Fitting an antibody Fv to a tetratricopeptide repeat protein

How does an antibody grip a surface where carboxylates sit right beside hydrophobic side chains? Covering nonpolar groups usually helps, but taking water away from a charge is costly unless a partner replaces it. That was the problem at this helix-and-loop site on a tetratricopeptide repeat protein from Pseudomonadota. The structures and binding effects are all model predictions, and experiments might show otherwise.

Target sequence: MASPHDLKRGVGLALEGDWDGAHAIAQQNESDPLFCWLHACLHKIEGDHGNSRYWYAKAGRRFEDFTKAEDELGAILASLT

Starting Fv: VH: QVQLQESGPGLVKPSETLSLTCTVSGFSIRDNNWHWVRQAPGKGLEWLGVIDSSLNTKYNTPFTSRLTISVDTSKNQFSLKLSSVTAADTAVYYCARSPRVGFDHWGQGTLVTVSS VL: EIVLTQSPDFQSVTPKEKVTITCRASQSFKNSLHWYQQKPDQSPKLLIKHANELESGIPSRFSGSGSGTDFTLTINSLEAEDAATYYCQQIKFFRATFGQGTKLEIK

Numbering is sequential along each chain. Binder residues are labelled heavy or light, and unlabelled ones belong to the target. Each variant was made from, and compared with, the best design so far, called the template.

1. The heavy chain took P to F at position 99 and V to F at position 101, in CDR-H3; the starting Fv had no reliable pose to read contacts from. The calculation favored this variant, which became the template. Heavy F99 lay against D48, while heavy F101 covered W19, I45 and E46 and made a backbone-to-backbone hydrogen bond with E46. Together, the rings probably supplied enough surface to seat the loop.

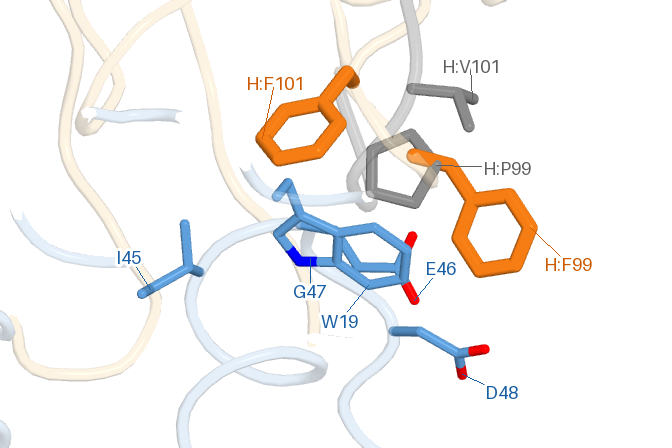
Heavy P99 to F and V101 to F beside target W19, I45, E46 and D48, with the old binder overlaid on the new pose (old side chains gray, new orange, target blue). In every panel, a dashed line is a polar contact in that particular model; the text counts only contacts that most of the models share.

2. Three heavy substitutions came together: S to N at position 53, R to N at 100 and F to Y at 101. The serine had grazed H49 and F63, the arginine had salt-bridged E46 and D48, and the phenylalanine had covered W19, I45 and E46. The variant was strongly disfavored. It had no dependable pose, plausibly because the charge pairing was gone.

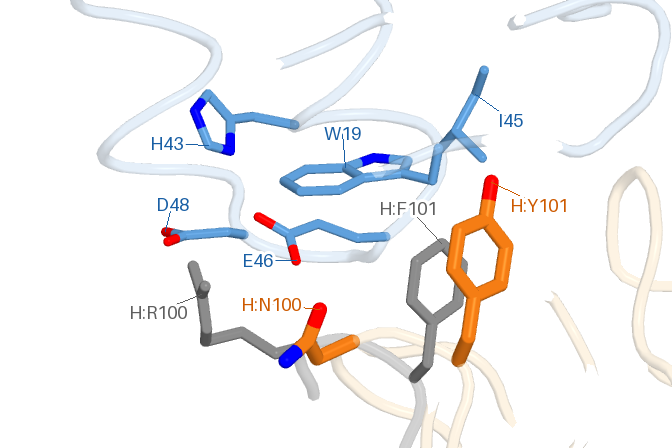
Heavy F101 to Y and R100 to N near target W19, E46 and D48.

3. Heavy S to K at position 54 and N to D at 56 accompanied light F to I at 93. Both heavy residues had touched T67, and light F93 had rested on L15, A69, E70 and L73. The calculation disfavored the set. Docking became uncertain, leaving no contacts to explain why.

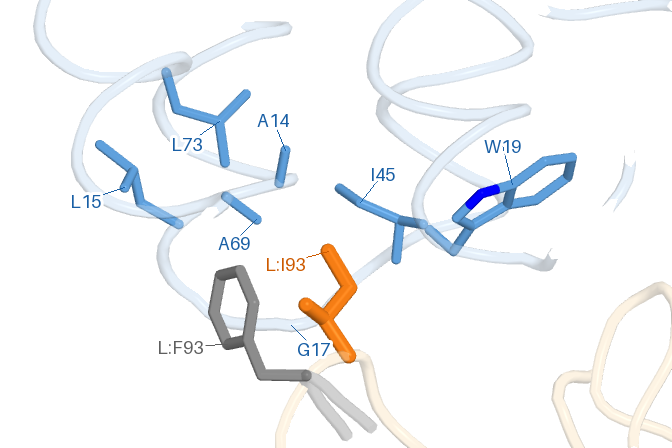
Light F93 to I near target L15, A69 and L73.

4. In CDR-H1, heavy D to R at position 31 was paired with N to L at 33. The aspartate's backbone had hydrogen-bonded to H49, and the asparagine had skimmed K44, I45, G47 and H49. This pair was disfavored and could not be placed reliably. Leucine may suit that partly polar spot poorly.

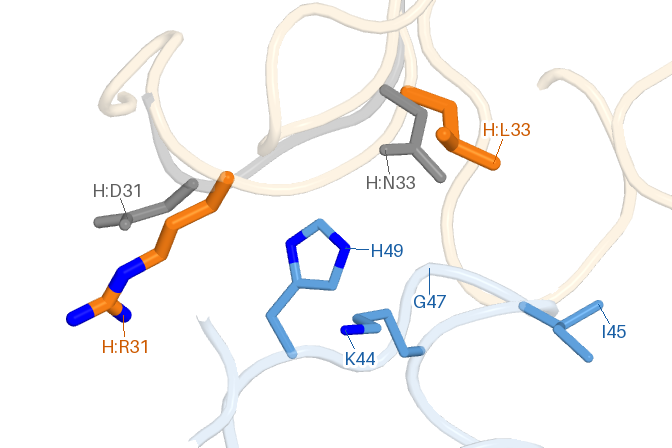
Heavy D31 to R and N33 to L, overlaid on the template pose, near target K44 and H49.

5. Heavy N to W at position 32 came with N to G at 33. Both asparagines had brushed H49, the second also reaching K44, I45 and G47. The calculation disfavored the variant and found no clear pose. Tryptophan's bulk or glycine's flexibility may have unsettled the loop.

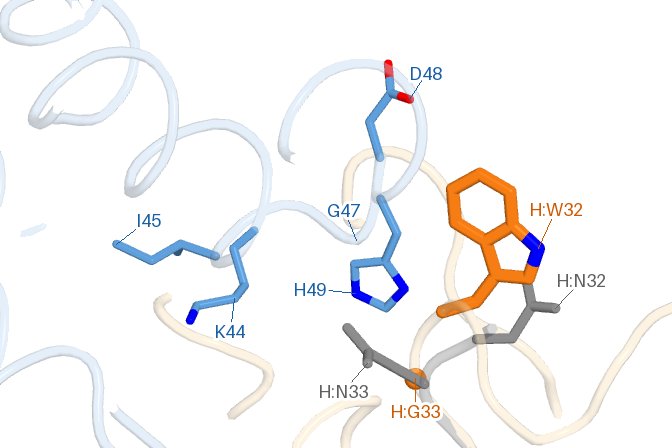
Heavy N32 to W and N33 to G, overlaid on the template pose, near target G47 and H49.

6. Heavy N to D at position 32 and F to R at 101 replaced a faint H49 contact and the ring over W19, I45 and E46. The calculation was roughly indifferent, so the template stayed. Heavy R101 lay on W19 and salt-bridged D20 and E46, while heavy N33 and light S32 gained hydrogen bonds. These polar gains may have offset position 101's lost I45 packing and backbone bond.

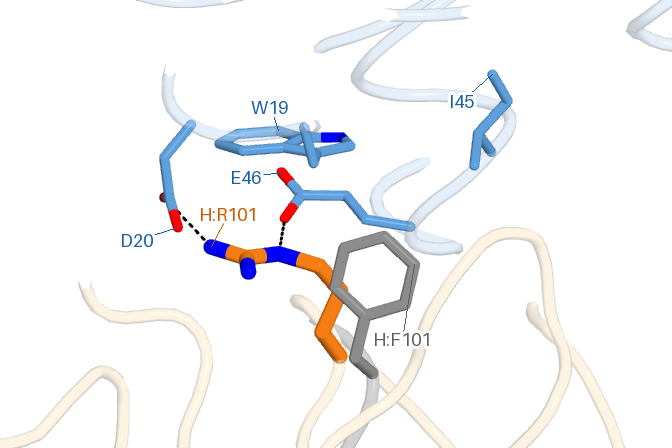
Heavy F101 to R among target W19, D20, I45 and E46.

7. This variant combined heavy R to N at position 100 and F to L at 101 with light H to Y at 50. The heavy pair had engaged W19, I45, E46 and D48; the histidine had no consistent partner. It was strongly disfavored, with no trustworthy pose. Losing the cation and the ring together was the likeliest cause.

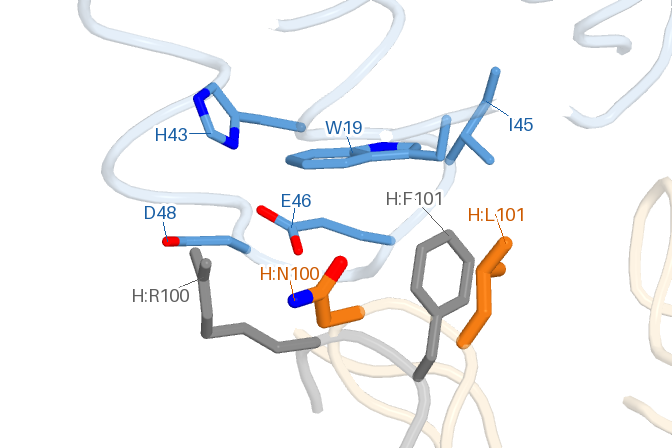
Heavy F101 to L and R100 to N near target W19, E46 and D48.

8. The heavy chain received N to Y at position 56, F to N at 99 and R to Y at 100. The old residues had, respectively, grazed T67 and K68, leaned on D48, and paired with E46 and D48. The calculation strongly disfavored the result. No pose held, perhaps because both side chains facing D48 had changed.

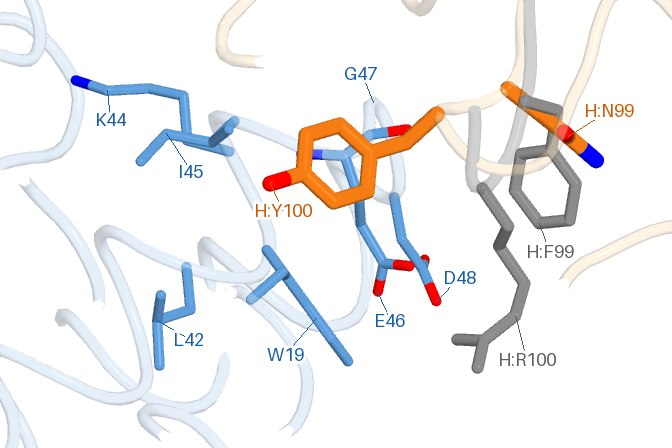
Heavy R100 to Y and F99 to N, overlaid on the template pose, near target E46 and D48.

9. Heavy R to S at position 30 and R to K at 100 joined light F to L at 93. Heavy R30 had lacked a stable contact, heavy R100 had bridged E46 and D48, and light F93 had covered L15, A69, E70 and L73. Favored by the calculation, this became the template. Heavy K100 kept the E46 backbone bond and D48 salt bridge, while light L93 touched the target only lightly. Lysine apparently sufficed, but the contacts did not explain the gain.

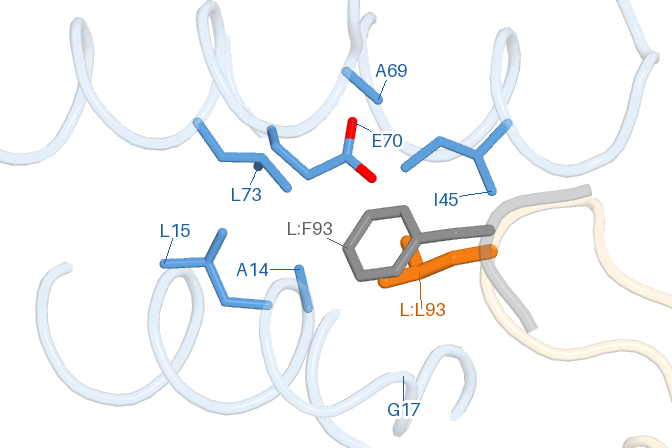
Light F93 to L near target A14, L15, I45 and E70.

10. The heavy substitutions were K to R at position 58, F to A at 99 and F to W at 101. The lysine had paired with E70, and the rings had covered D48, W19, I45 and E46. The variant was disfavored. Heavy R58 still paired with E70, but the pose shifted: heavy W101 moved onto D20, and heavy K100 lost its E46 backbone bond and D48 salt bridge. Redistributing bulk probably pulled CDR-H3 out of register.

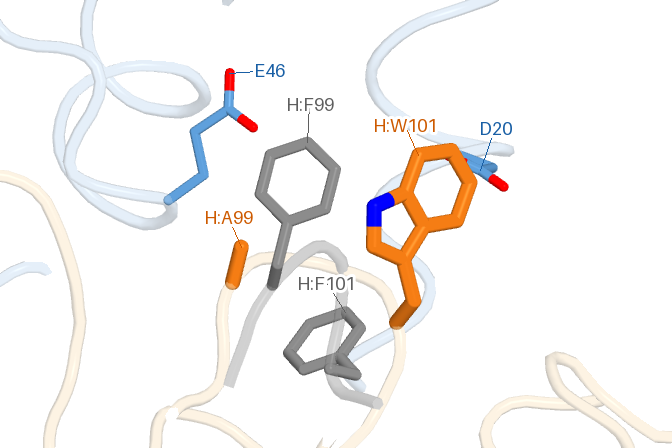
Heavy F101 to W and F99 to A near target D20 and E46, with the old binder overlaid on the new pose.

11. Heavy N to S at position 32 and K to Y at 100 altered a marginal H49 contact and the lysine engaging E46 and D48. The calculation strongly disfavored them, and placement became unreliable. A neutral ring presumably could not replace a cation between two carboxylates.

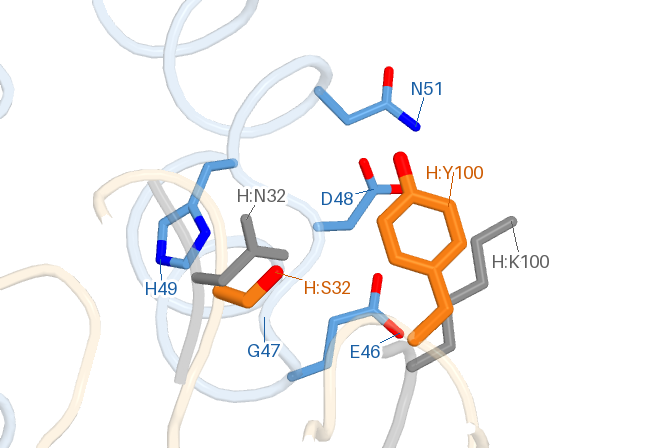
Heavy K100 to Y and N32 to S, overlaid on the template pose, near target E46, D48 and H49.

12. Heavy N to S at position 56 came with K to P at 100 and F to P at 101. The asparagine had rested on T67, and the other two had bonded to the backbone of E46. This was strongly disfavored, without a settled pose. Proline lacks an amide hydrogen and restricts the main chain, so it likely disrupted that backbone pairing.

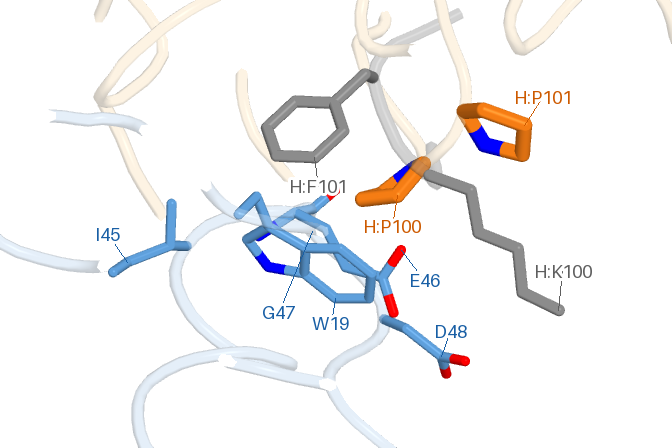
Heavy F101 to P and K100 to P, overlaid on the template pose, near target W19, E46 and D48.

13. The heavy chain took N to Q at position 33, N to Y at 56 and F to S at 99. These sites had, respectively, skimmed K44 through G47 plus H49, met T67, and leaned on D48. The calculation strongly disfavored the combination and left its pose unresolved. Losing the ring at heavy 99 may have contributed.

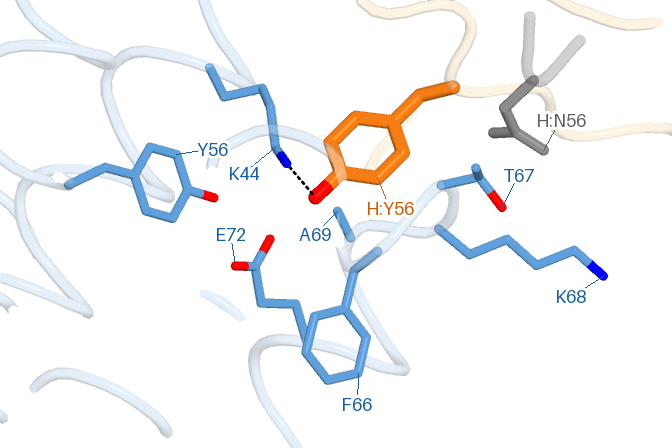
Heavy N56 to Y near target T67, K68 and A69.

14. Heavy N to Y at position 32, S to G at 53 and N to E at 56 replaced slight contacts with H49 and F63 and a firmer one with T67. The variant was favored and carried forward. Heavy Y32 bonded to H49 through its backbone, and heavy E56 lay along T67 to A69, hydrogen-bonding to the A69 backbone. Those gains seemingly outweighed repulsion from nearby E70 and the loss of both heavy K100's salt bridge and light K30's packing against D20.

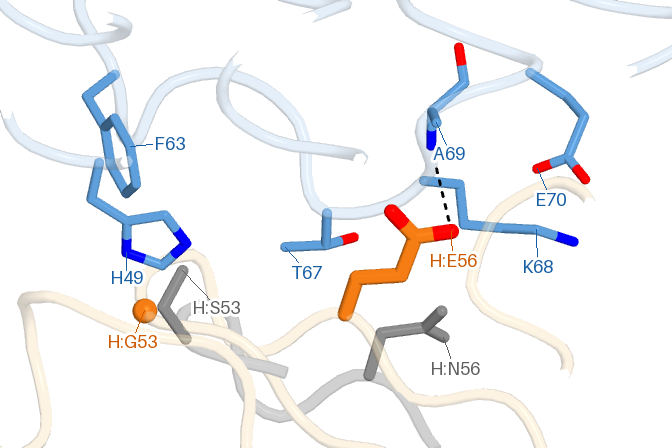
Heavy N56 to E and S53 to G near target F63, T67, A69 and E70.

15. Heavy D to S at position 52 accompanied light K to S at 30 and F to L at 94. The aspartate had grazed K44 and H49, the lysine had brushed D18, and the ring had covered K44 and I45. The calculation favored this set, making it the template. Light L94 kept I45, light L93 settled against E70, and heavy S54 traded a hydrogen bond with K44 for one with the T67 backbone, while heavy N33 lost its bond to K44. Smaller side chains may have let their neighbors fit better.

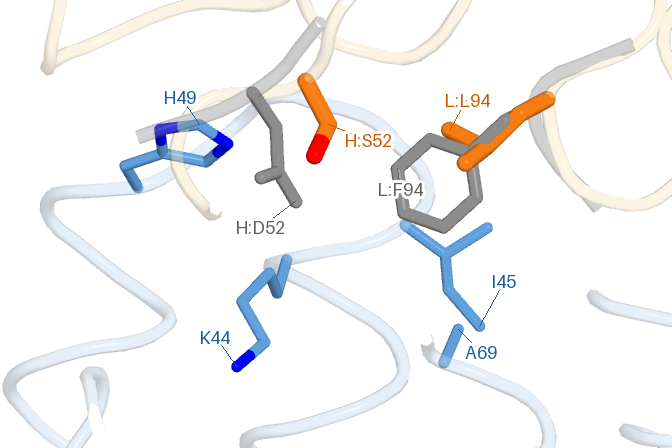
Light F94 to L and heavy D52 to S near target K44, I45 and H49.

16. Heavy K to E at position 100 and F to L at 101 were combined with light S to K at 30. The heavy pair had contacted W19, I45, E46 and D48, while the serine had just reached D18 and D20. The variant was strongly disfavored, with no credible pose. Repulsion of the new glutamate by E46 and D48 was a likely contributor.

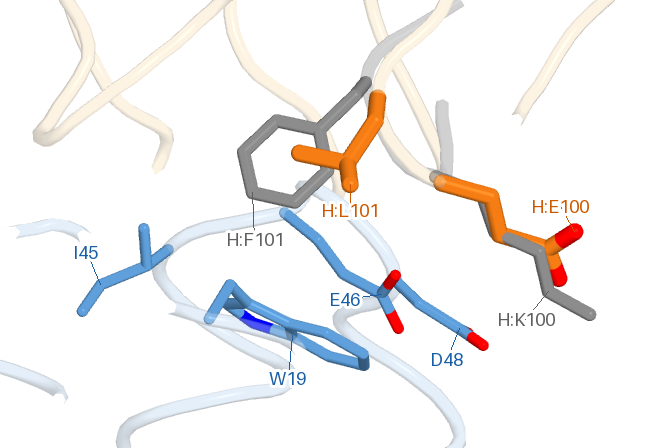
Heavy K100 to E and F101 to L, overlaid on the template pose, near target W19, E46 and D48.

17. Heavy D to S at position 31 came with F to W at 101. The aspartate's backbone had bonded to H49, and the phenylalanine had covered W19, I45 and E46. The calculation strongly disfavored the pair. Both new residues kept the old contacts, which therefore did not explain the drop.

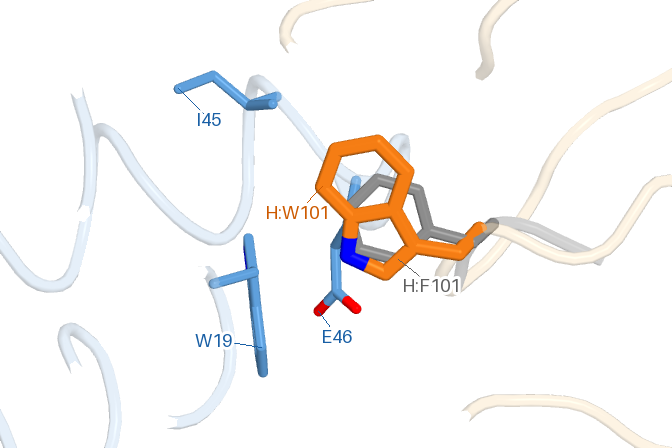
Heavy F101 to W beside target W19, I45 and E46.

The best design was variant 15, which carried the substitutions of variants 1, 9 and 14 along with its own. It was strongly favored over the start and had a confidently predicted interface.

Final Fv: VH: QVQLQESGPGLVKPSETLSLTCTVSGFSISDYNWHWVRQAPGKGLEWLGVISGSLETKYNTPFTSRLTISVDTSKNQFSLKLSSVTAADTAVYYCARSFKFGFDHWGQGTLVTVSS VL: EIVLTQSPDFQSVTPKEKVTITCRASQSFSNSLHWYQQKPDQSPKLLIKHANELESGIPSRFSGSGSGTDFTLTINSLEAEDAATYYCQQIKLLRATFGQGTKLEIK

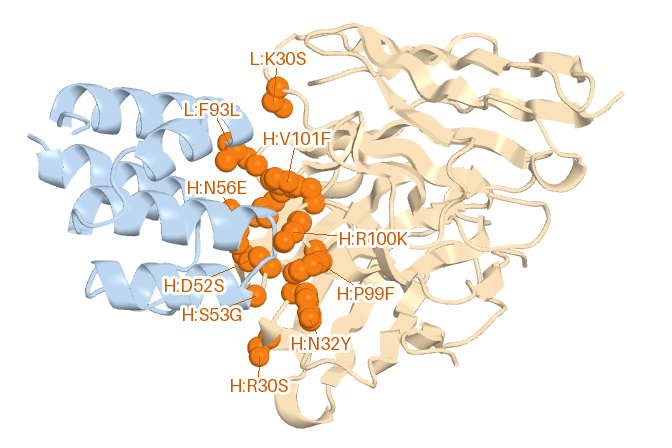
The final complex, with the target pale blue, the binder pale orange and side chains that differ from the start as orange spheres.

For this target, the predictions favored a CDR-H3 with a cation between two phenylalanines: heavy F99 against D48, lysine or arginine at heavy 100 beside E46 and D48, and heavy F101 over W19 and I45. Heavy 100 and 101 both paired with the E46 backbone. The final lysine made no salt bridge, so general charge complementarity may have mattered more than one particular ion pair. Arginine at heavy 101 was tolerated in one combination.

Around that core, the favored design bonded to H49 through the backbone of heavy 30 to 32 and through heavy N33. Polar heavy S54 and E56 met the backbone of T67 and A69, heavy K58 paired with E70, and leucines sufficed at light 93 and 94.

The changes to avoid, by these predictions, were a neutral or acidic residue at heavy 100, prolines at heavy 100 and 101, a small residue at heavy 99, tryptophan at heavy 101 and replacement of heavy N33. Each was tried only alongside other substitutions, so these are patterns across variants rather than isolated effects.